# Antibody variants against a CVNH domain-containing protein

The target was a CVNH domain-containing protein from leotiomyceta.

Target sequence: MKTTFTSVFAATAALASTASAFSITNCVTGQYKNFGEAGNKKCQNFNAGNSLTYDSNKGLTLRAFQGTDCQGASFTTTVQNACQGAPFTVLSVIAN

Starting antibody Fv, numbered sequentially along each chain: VH: EVTLKESGPALVKPTQTLTLTCTFSGFSLTEYGDIVGWIRQPPGKALEWLANINWEGDKRYNPSLKNRLTISKDTSKNQVVLTMTNMDPVDTATYYCARIKGMRLEVWGQGTMVTVSS VL: DIQMTQSPSSLSASVGDRVTITCLASEDISGYLAWYQQKPGKAPKLLIYAASSLQSGVPSRFSGSGSGTDYTLTISSLQPEDFATYYCQQGYRTRFTFGGGTKVEIK

Modelled complex:
């Protein structure tokens, strides 16, 4: 199955869902975005704010950037599924 | 003003599939940051989060129930639909939909009681 | 999963009393805590978010405090309409979890 992991396996045909490869939440706004496997190892623009969650199916390391297009100051994290503080507002990320 | 209202059957037999609809107003679930979620409360027991869907159609599920849940939206009707398979008497609960903001459940629907029994 | 333990499970108090309800998280939740009021037969209503921020339209007699694992909801002067069950909820992890509730009865 080439689909990304969602947090869902279908119990019936109506429940057939695909997983994402990773997901980011802005913990201040609650806004989140799921990224498919094609998004792994590519820069992703998303305003994750200064507190974010990171959830990865493959346990990849997230690198988070102050600028868009993976520019500017950055930090890395492997922390999963919990709101973690960032030293700046995160505007882009890459999961490697 | 944001409002949400749940609809669906009051009685479901064991093994059947439950389908619930959340009809909302005051937002369209098409704008950046819009999120709707589902929560249930068994009689006399704690609230349990089930699933979210956001403005882009991105879905999140409670990991303990993910194999039984499907969430979807129809933005032309201002509706979110939750499907839960293989219902069991322990799934008897009041089911709520809610608008989610900032890691919290900002506005709740009235809830709909679903009883699972033979 | 983060377990949320509320205490007490129930209490009885008089109109005008100061009431304190405690919520203990199984791990540090960094202030990602909400409080809800639920009256019999009705949906929960958001009172407090981010541990201490008062939701719009909620009376100022309600307040929240705490950090780390320990959080408190306080009603400074209990009113007859405050008869309800109160729940805490953590939003620190992507899977939201709730406390077991505290039932407040008015004598």
């Amino acid at each position: 199955m080439k689909t990304t992991f969602t947090s869902v396996f279908a119990a019936t045909a109506a429940l057939a869902s695909t997983a994402s490869a990773f997901s980011i939440t802005n913990c201040v706004t609650g806004q989140y975005k799921n990224f498919g496997e094609a998004g792994n190892k590519k820069c992703q623009n998303f305003n994750a704010g200064n507190s974010l969650t990171y959830d990865s199916n493959k346990g990849l390391t997230l690198r988070a950037f102050q600028g868009t297009d993976c520019q500017g100051a950055s930090f890395t994290t492997t922390v999963q599924n919990a709101c973690q503080g960032a030293p700046f507002t995160v505007l882009s990320v890459i999961a490697n | 003003e944001v409002t949400l209202k749940e609809s669906g059957p009051a009685l479901v037999k064991p093994t059947q599939t439950l389908t619930l609809t959340c009809t909302f107003s005051g937002f369209s679930l098409t704008e950046y940051g819009d999120i709707v979620g589902w929560i249930r409360q068994p009689p006399g027991k704690a609230l349990e989060w089930l699933a979210n869907i956001n403005w882009e159609g991105d879905k999140r599920y409670n990991p303990s129930l993910k194999n039984r849940l499907t969430i979807s939206k129809d933005t032309s009707k201002n509706q979110v639909v939750l499907t839960m398979t293989n219902m069991d008497p322990v799934d008897t609960a009041t089911y709520y939909c809610a608008r989610i903001k900032g890691m919290r459940l900002e506005v709740w629907g009235q809830g709909t009681m679903v009883t699972v029994s033979s | 999963d983060i377990q949320m333990t509320q205490s007490p499970s129930s209490l009885s108090a008089s109109v005008g009393d100061r009431v304190t309800i405690t919520c203990l998280a199984s791990e540090d939740i960094s202030g990602y805590l909400a409080w809800y009021q639920q009256k019999p037969g009705k949906a929960p209503k958001l009172l407090i978010y981010a541990a201490s921020s008062l939701q719009s339209g909620v009376p100022s007699r309600f307040s929240g405090s705490g950090s780390g694992t320990d959080y408190t909801l306080t009603i400074s002067s209990l009113q007859p309409e405050d008869f309800a069950t109160y729940y805490c909820q953590q939003g620190y992890r992507t899977r939201f979890t709730f406390g077991g509730g505290t039932k407040v009865e008015i004598k």

Nothing was measured experimentally; all structures and binding effects are computational predictions.

## Heavy-chain CDR-H2

In our computational screen, heavy-chain D58->T was predicted to weaken binding greatly. The aspartate had rested against target Y32, K33 and N34, hydrogen bonding with Y32 and the N34 backbone. The variant could not be placed reliably; threonine, branched and uncharged, may have fitted this spot poorly.

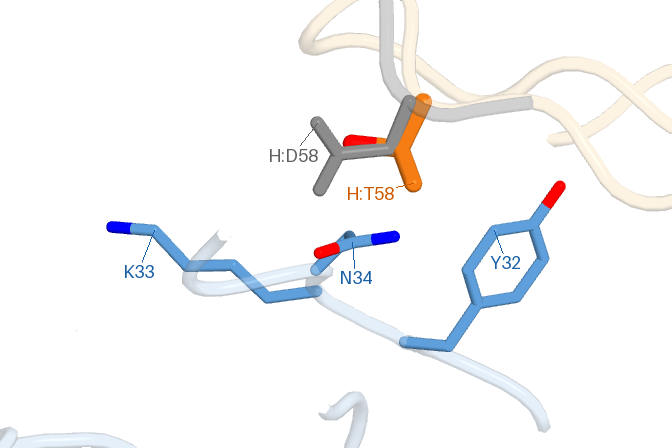
Heavy-chain D58->T, with the old side chain in gray, the new one in orange, and target Y32, K33 and N34 in blue. Each close-up shows one of several predicted models, with close polar atoms joined by dashes; the discussion ignores those that don't recur across predictions.

With heavy-chain R60->Q, modelled binding dropped. Glutamine still lay against target Y32 but lost arginine's hydrogen bonds to target S23 and T25, probably for lack of reach. A backbone hydrogen bond between light-chain T94 and target N81 also disappeared, although heavy-chain E56 gained packing against target K33.

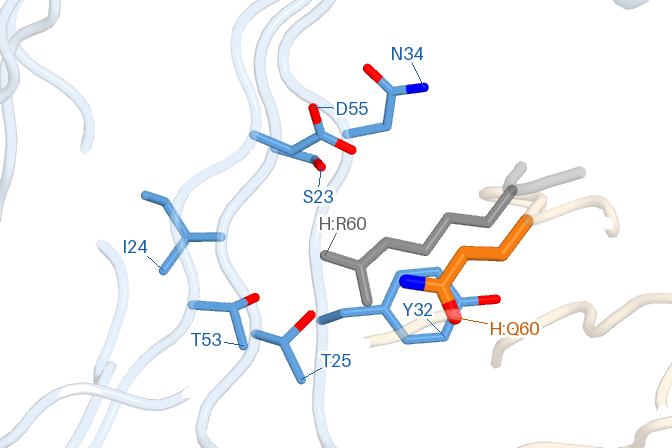
Heavy-chain R60->Q near target S23, T25 and Y32.

Swapped into the starting design, heavy-chain W55->Y boosted predicted binding. Both rings leaned on target Q31, so the contacts did not explain the gain, though the smaller, more polar tyrosine may have suited that glutamine better. This variant became the parent sequence, the best design so far and the basis for comparison.

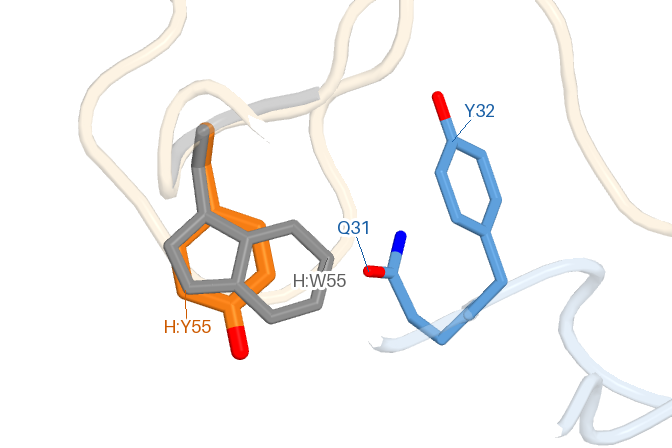
Heavy-chain W55->Y beside target Q31 and Y32.

## Heavy-chain loops along target T25 to Y32

Heavy-chain I35->K + N54->L was predicted to weaken binding severely. I35 had touched target Q31 and Y32, while N54 had hydrogen bonded with target Y32, including its backbone. No dependable complex emerged. A charge at a packing site or the loss of a polar amide could each have been responsible.

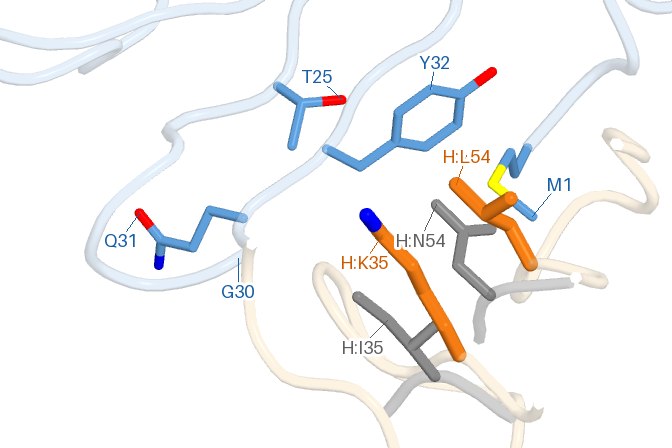
Heavy-chain I35->K + N54->L around target G30, Q31 and Y32.

When heavy-chain Y32->E + L105->F was tried, computed binding rose, and both changes entered the parent sequence. The tyrosine had pressed against target Q31, which glutamate only grazed; neither residue at position 105 made lasting target contact. Elsewhere, heavy-chain N54 gained a hydrogen bond to target Q31, and heavy-chain R60 a salt bridge with target D55. The benefit may therefore have been indirect, and could not be assigned to either change alone.

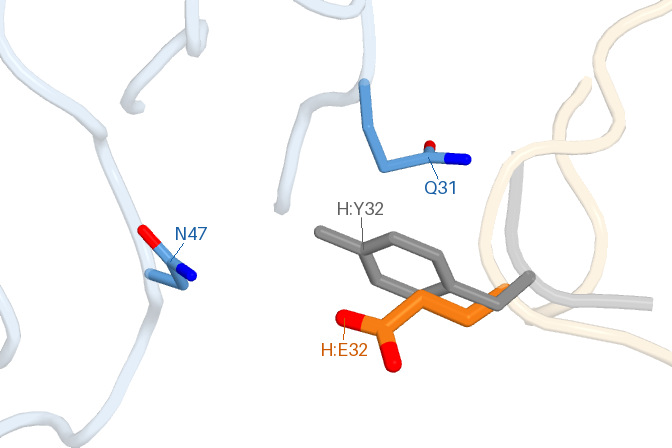
Heavy-chain Y32->E with target Q31 and N47.

Introduced into the parent sequence, heavy-chain M103->P badly impaired predicted binding. This CDR-H3 methionine had covered target T25 and C27, and proline gave no trustworthy binding geometry. Proline lacks methionine's reach and restricts the backbone, which may also have disturbed the neighboring hydrogen bond between heavy-chain G102 and target T29.

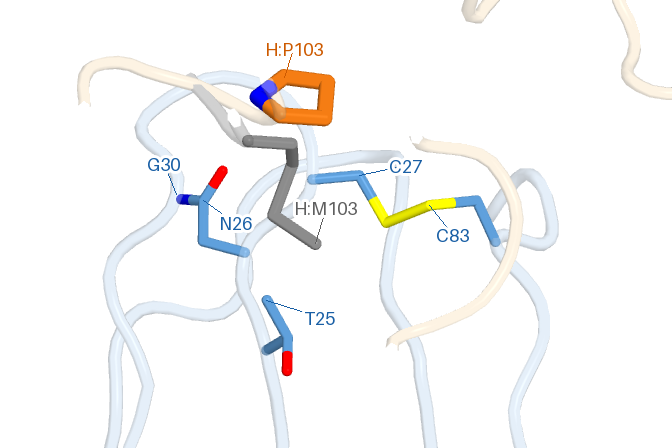
Heavy-chain M103->P near target T25, C27 and G30.

## Light-chain CDR-L3

The screen predicted far weaker binding for light-chain Y92->L + T94->D. Y92 had lain against target A82 and C83, pairing its backbone with that of C83, while T94 had touched target T53. The variant's placement was uncertain, so the lost ring and the added charge both remained possible causes.

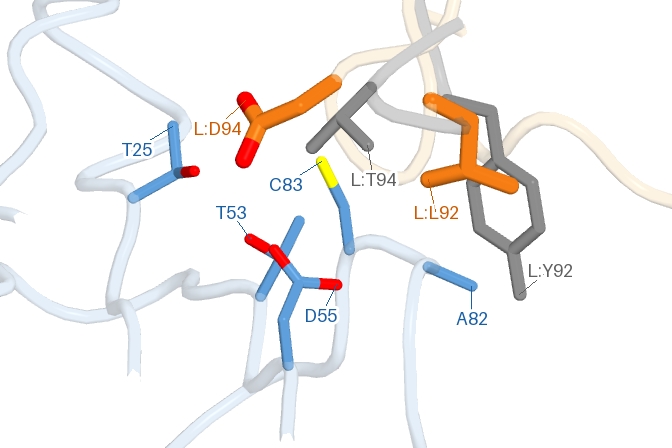
Light-chain Y92->L + T94->D, overlaid on the parent sequence's pose, with target T53, A82 and C83.

With light-chain R93->S, binding rose in the model, and the change was kept. Arginine had contacted target N81 and A82; serine touched only N81. Its neighbor, light-chain T94, gained two hydrogen bonds to N81, although heavy-chain R60 lost its salt bridge with target D55. The smaller side chain may have helped by letting the loop settle against the target.

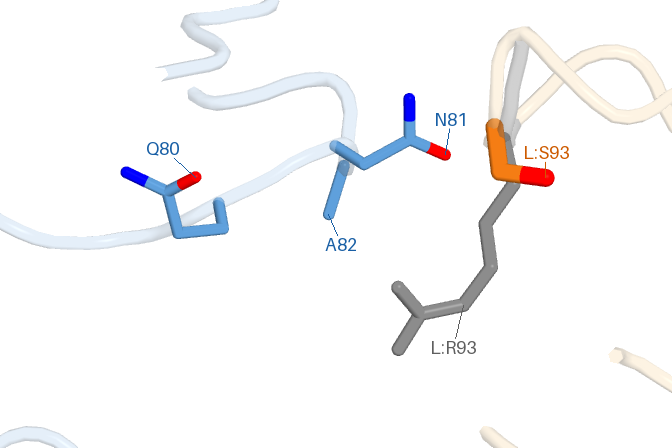
Light-chain R93->S beside target Q80, N81 and A82.

## Around target Y32 and C83

Placed in the parent sequence, heavy-chain I35->G + N54->D sharply impaired computed binding. Both original residues had fitted against target Q31 and Y32, with N54 hydrogen bonding to each. The variant found no convincing position. Glycine removes a packing side chain, and charged aspartate cannot donate a side-chain hydrogen bond as asparagine can; either might have mattered.

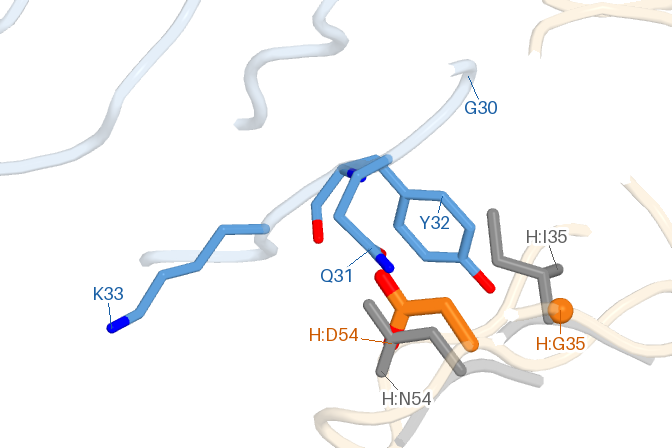
Heavy-chain I35->G + N54->D, overlaid on the parent sequence's pose, with target Q31 and Y32.

In the computational screen, light-chain Y92->F was predicted to weaken binding. Phenylalanine preserved the packing against target A82 and C83 and the backbone bond to C83, so local contacts did not explain the hydroxyl's value. Light-chain T94 did lose its backbone hydrogen bond to target N81, suggesting a small loop shift.

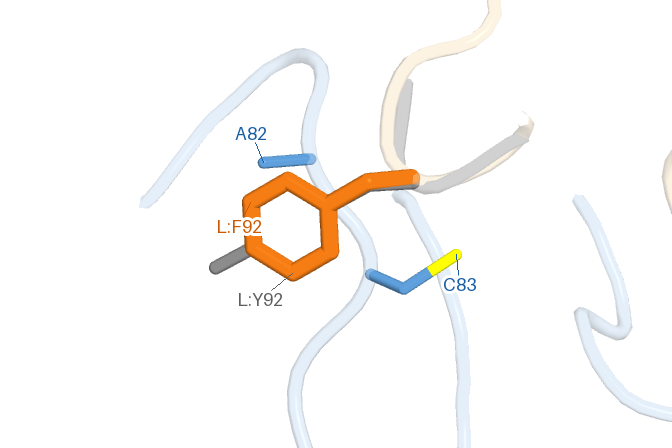
Light-chain Y92->F near target A82 and C83, with the old binder overlaid on the new pose.

When heavy-chain D34->N + N54->L was tried, modelled binding fell steeply. D34 had only brushed target Q31, whereas N54 had hydrogen bonded to both Q31 and Y32 of the target. No reliable arrangement was obtained. Losing the amide at 54 seemed the likelier cause, since every variant replacing it fared badly, but N54 was never changed alone.

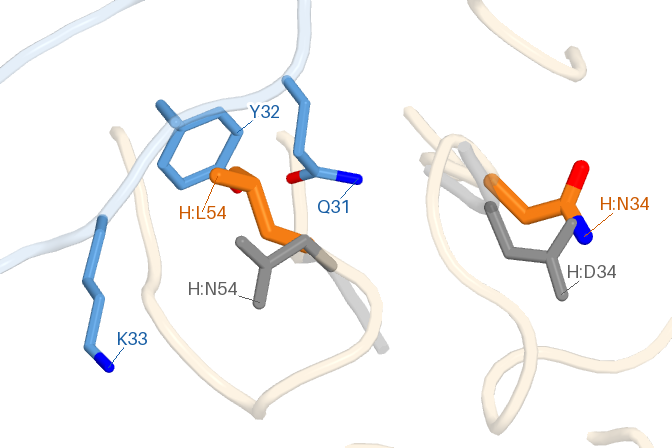
Heavy-chain D34->N + N54->L, overlaid on the parent sequence's pose, with target Q31, Y32 and K33.

Swapped into the parent sequence, heavy-chain N52->D + R60->K greatly impaired predicted binding. Aspartate retained the hydrogen bonds to target Y32 and added packing there, but heavy-chain N54 lost its backbone bond to that residue. Lysine, like glutamine earlier, touched target Y32 without bonding to S23 or T25. Positive charge alone apparently could not reproduce arginine's contacts, though the new aspartate may also have contributed to the decline.

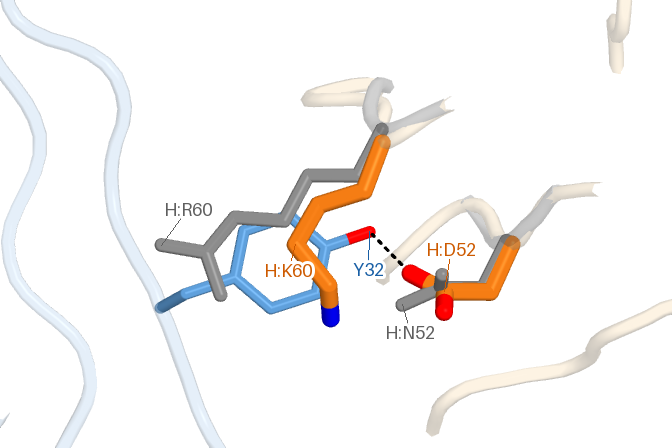
Heavy-chain N52->D + R60->K at target Y32, with the old binder overlaid on the new pose.

## Along target S23 to C27

Light-chain Y32->T was predicted to weaken binding substantially. This CDR-L1 tyrosine had spanned target C27 and C83 and hydrogen bonded to target S51. Threonine made no persistent contact: it also carries a hydroxyl, but was presumably too short to reach.

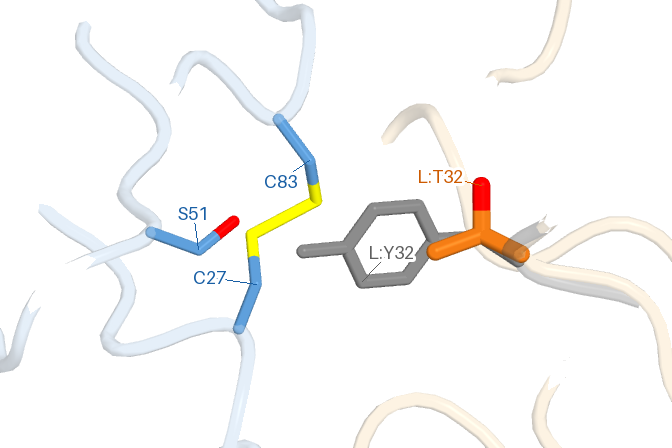
Light-chain Y32->T with target C27, S51 and C83.

With heavy-chain R60->P + light-chain S93->T, computed binding dropped sharply. R60 had engaged target S23, T25 and Y32, and S93 had touched target N81; the variant's contacts could not be established. Proline could not supply arginine's hydrogen bonds, a plausible cause given the other replacements at 60, but the effect of threonine was not isolated.

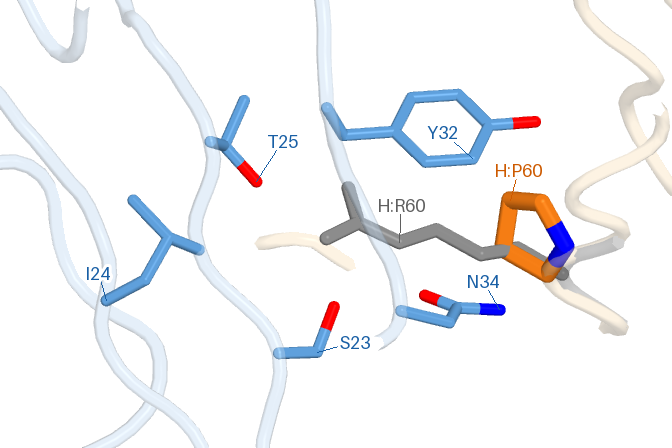
Heavy-chain R60->P, overlaid on the parent sequence's pose, with target S23, T25 and Y32.

Introduced into the parent sequence, heavy-chain M103->N severely impaired modelled binding. Methionine had stretched across target T25, C27 and G30, while asparagine yielded no credible complex. Together with the proline result, this suggested a need for a long, flexible, nonpolar side chain.

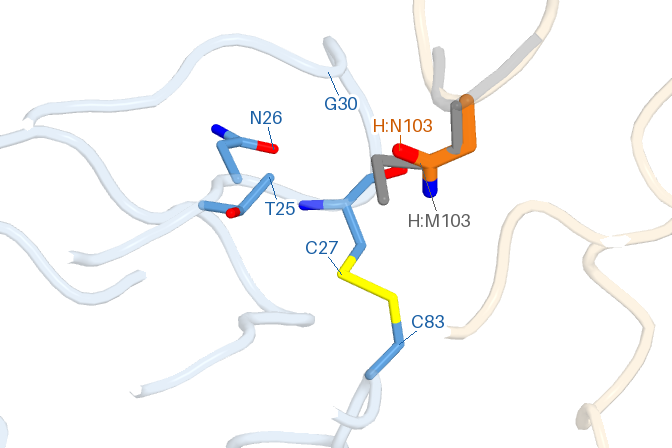
Heavy-chain M103->N, overlaid on the parent sequence's pose, with target T25, C27 and G30.

## The whole interface

The best design carried heavy-chain Y32->E + W55->Y + L105->F and light-chain R93->S. It was predicted to bind far better than the start, through a confidently modelled interface.

Final sequence: VH: EVTLKESGPALVKPTQTLTLTCTFSGFSLTEEGDIVGWIRQPPGKALEWLANINYEGDKRYNPSLKNRLTISKDTSKNQVVLTMTNMDPVDTATYYCARIKGMRFEVWGQGTMVTVSS VL: DIQMTQSPSSLSASVGDRVTITCLASEDISGYLAWYQQKPGKAPKLLIYAASSLQSGVPSRFSGSGSGTDYTLTISSLQPEDFATYYCQQGYSTRFTFGGGTKVEIK

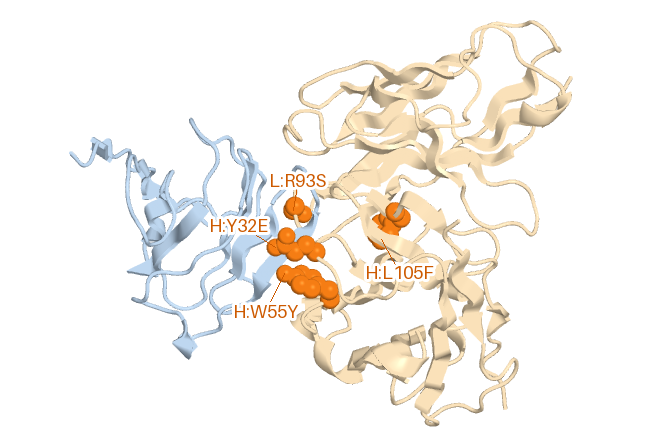
The final complex, with the target pale blue, the binder pale orange, and side chains that differ from the start as orange spheres.

The predictions favored a heavy chain that held the target strand around Q31 and Y32 through polar N52, N54 and D58, supported by nonpolar I35, with tyrosine preferred to tryptophan at 55. They also favored arginine at heavy-chain 60 to reach target S23 and T25, and methionine at heavy-chain 103 to cover target T25 and C27. Heavy-chain E32 and F105 were supported only as a pair.

On the light chain, they favored tyrosines at 32 and 92 against the target's C27, A82 and C83 patch, and a small serine at 93 beside a T94 that hydrogen bonded to target N81.

The changes to avoid were those that shortened far-reaching side chains such as heavy-chain R60, heavy-chain M103 and light-chain Y32, put proline at contact sites, or disturbed the polar contacts around target Y32. Even removing one hydroxyl, at light-chain Y92, carried a predicted cost.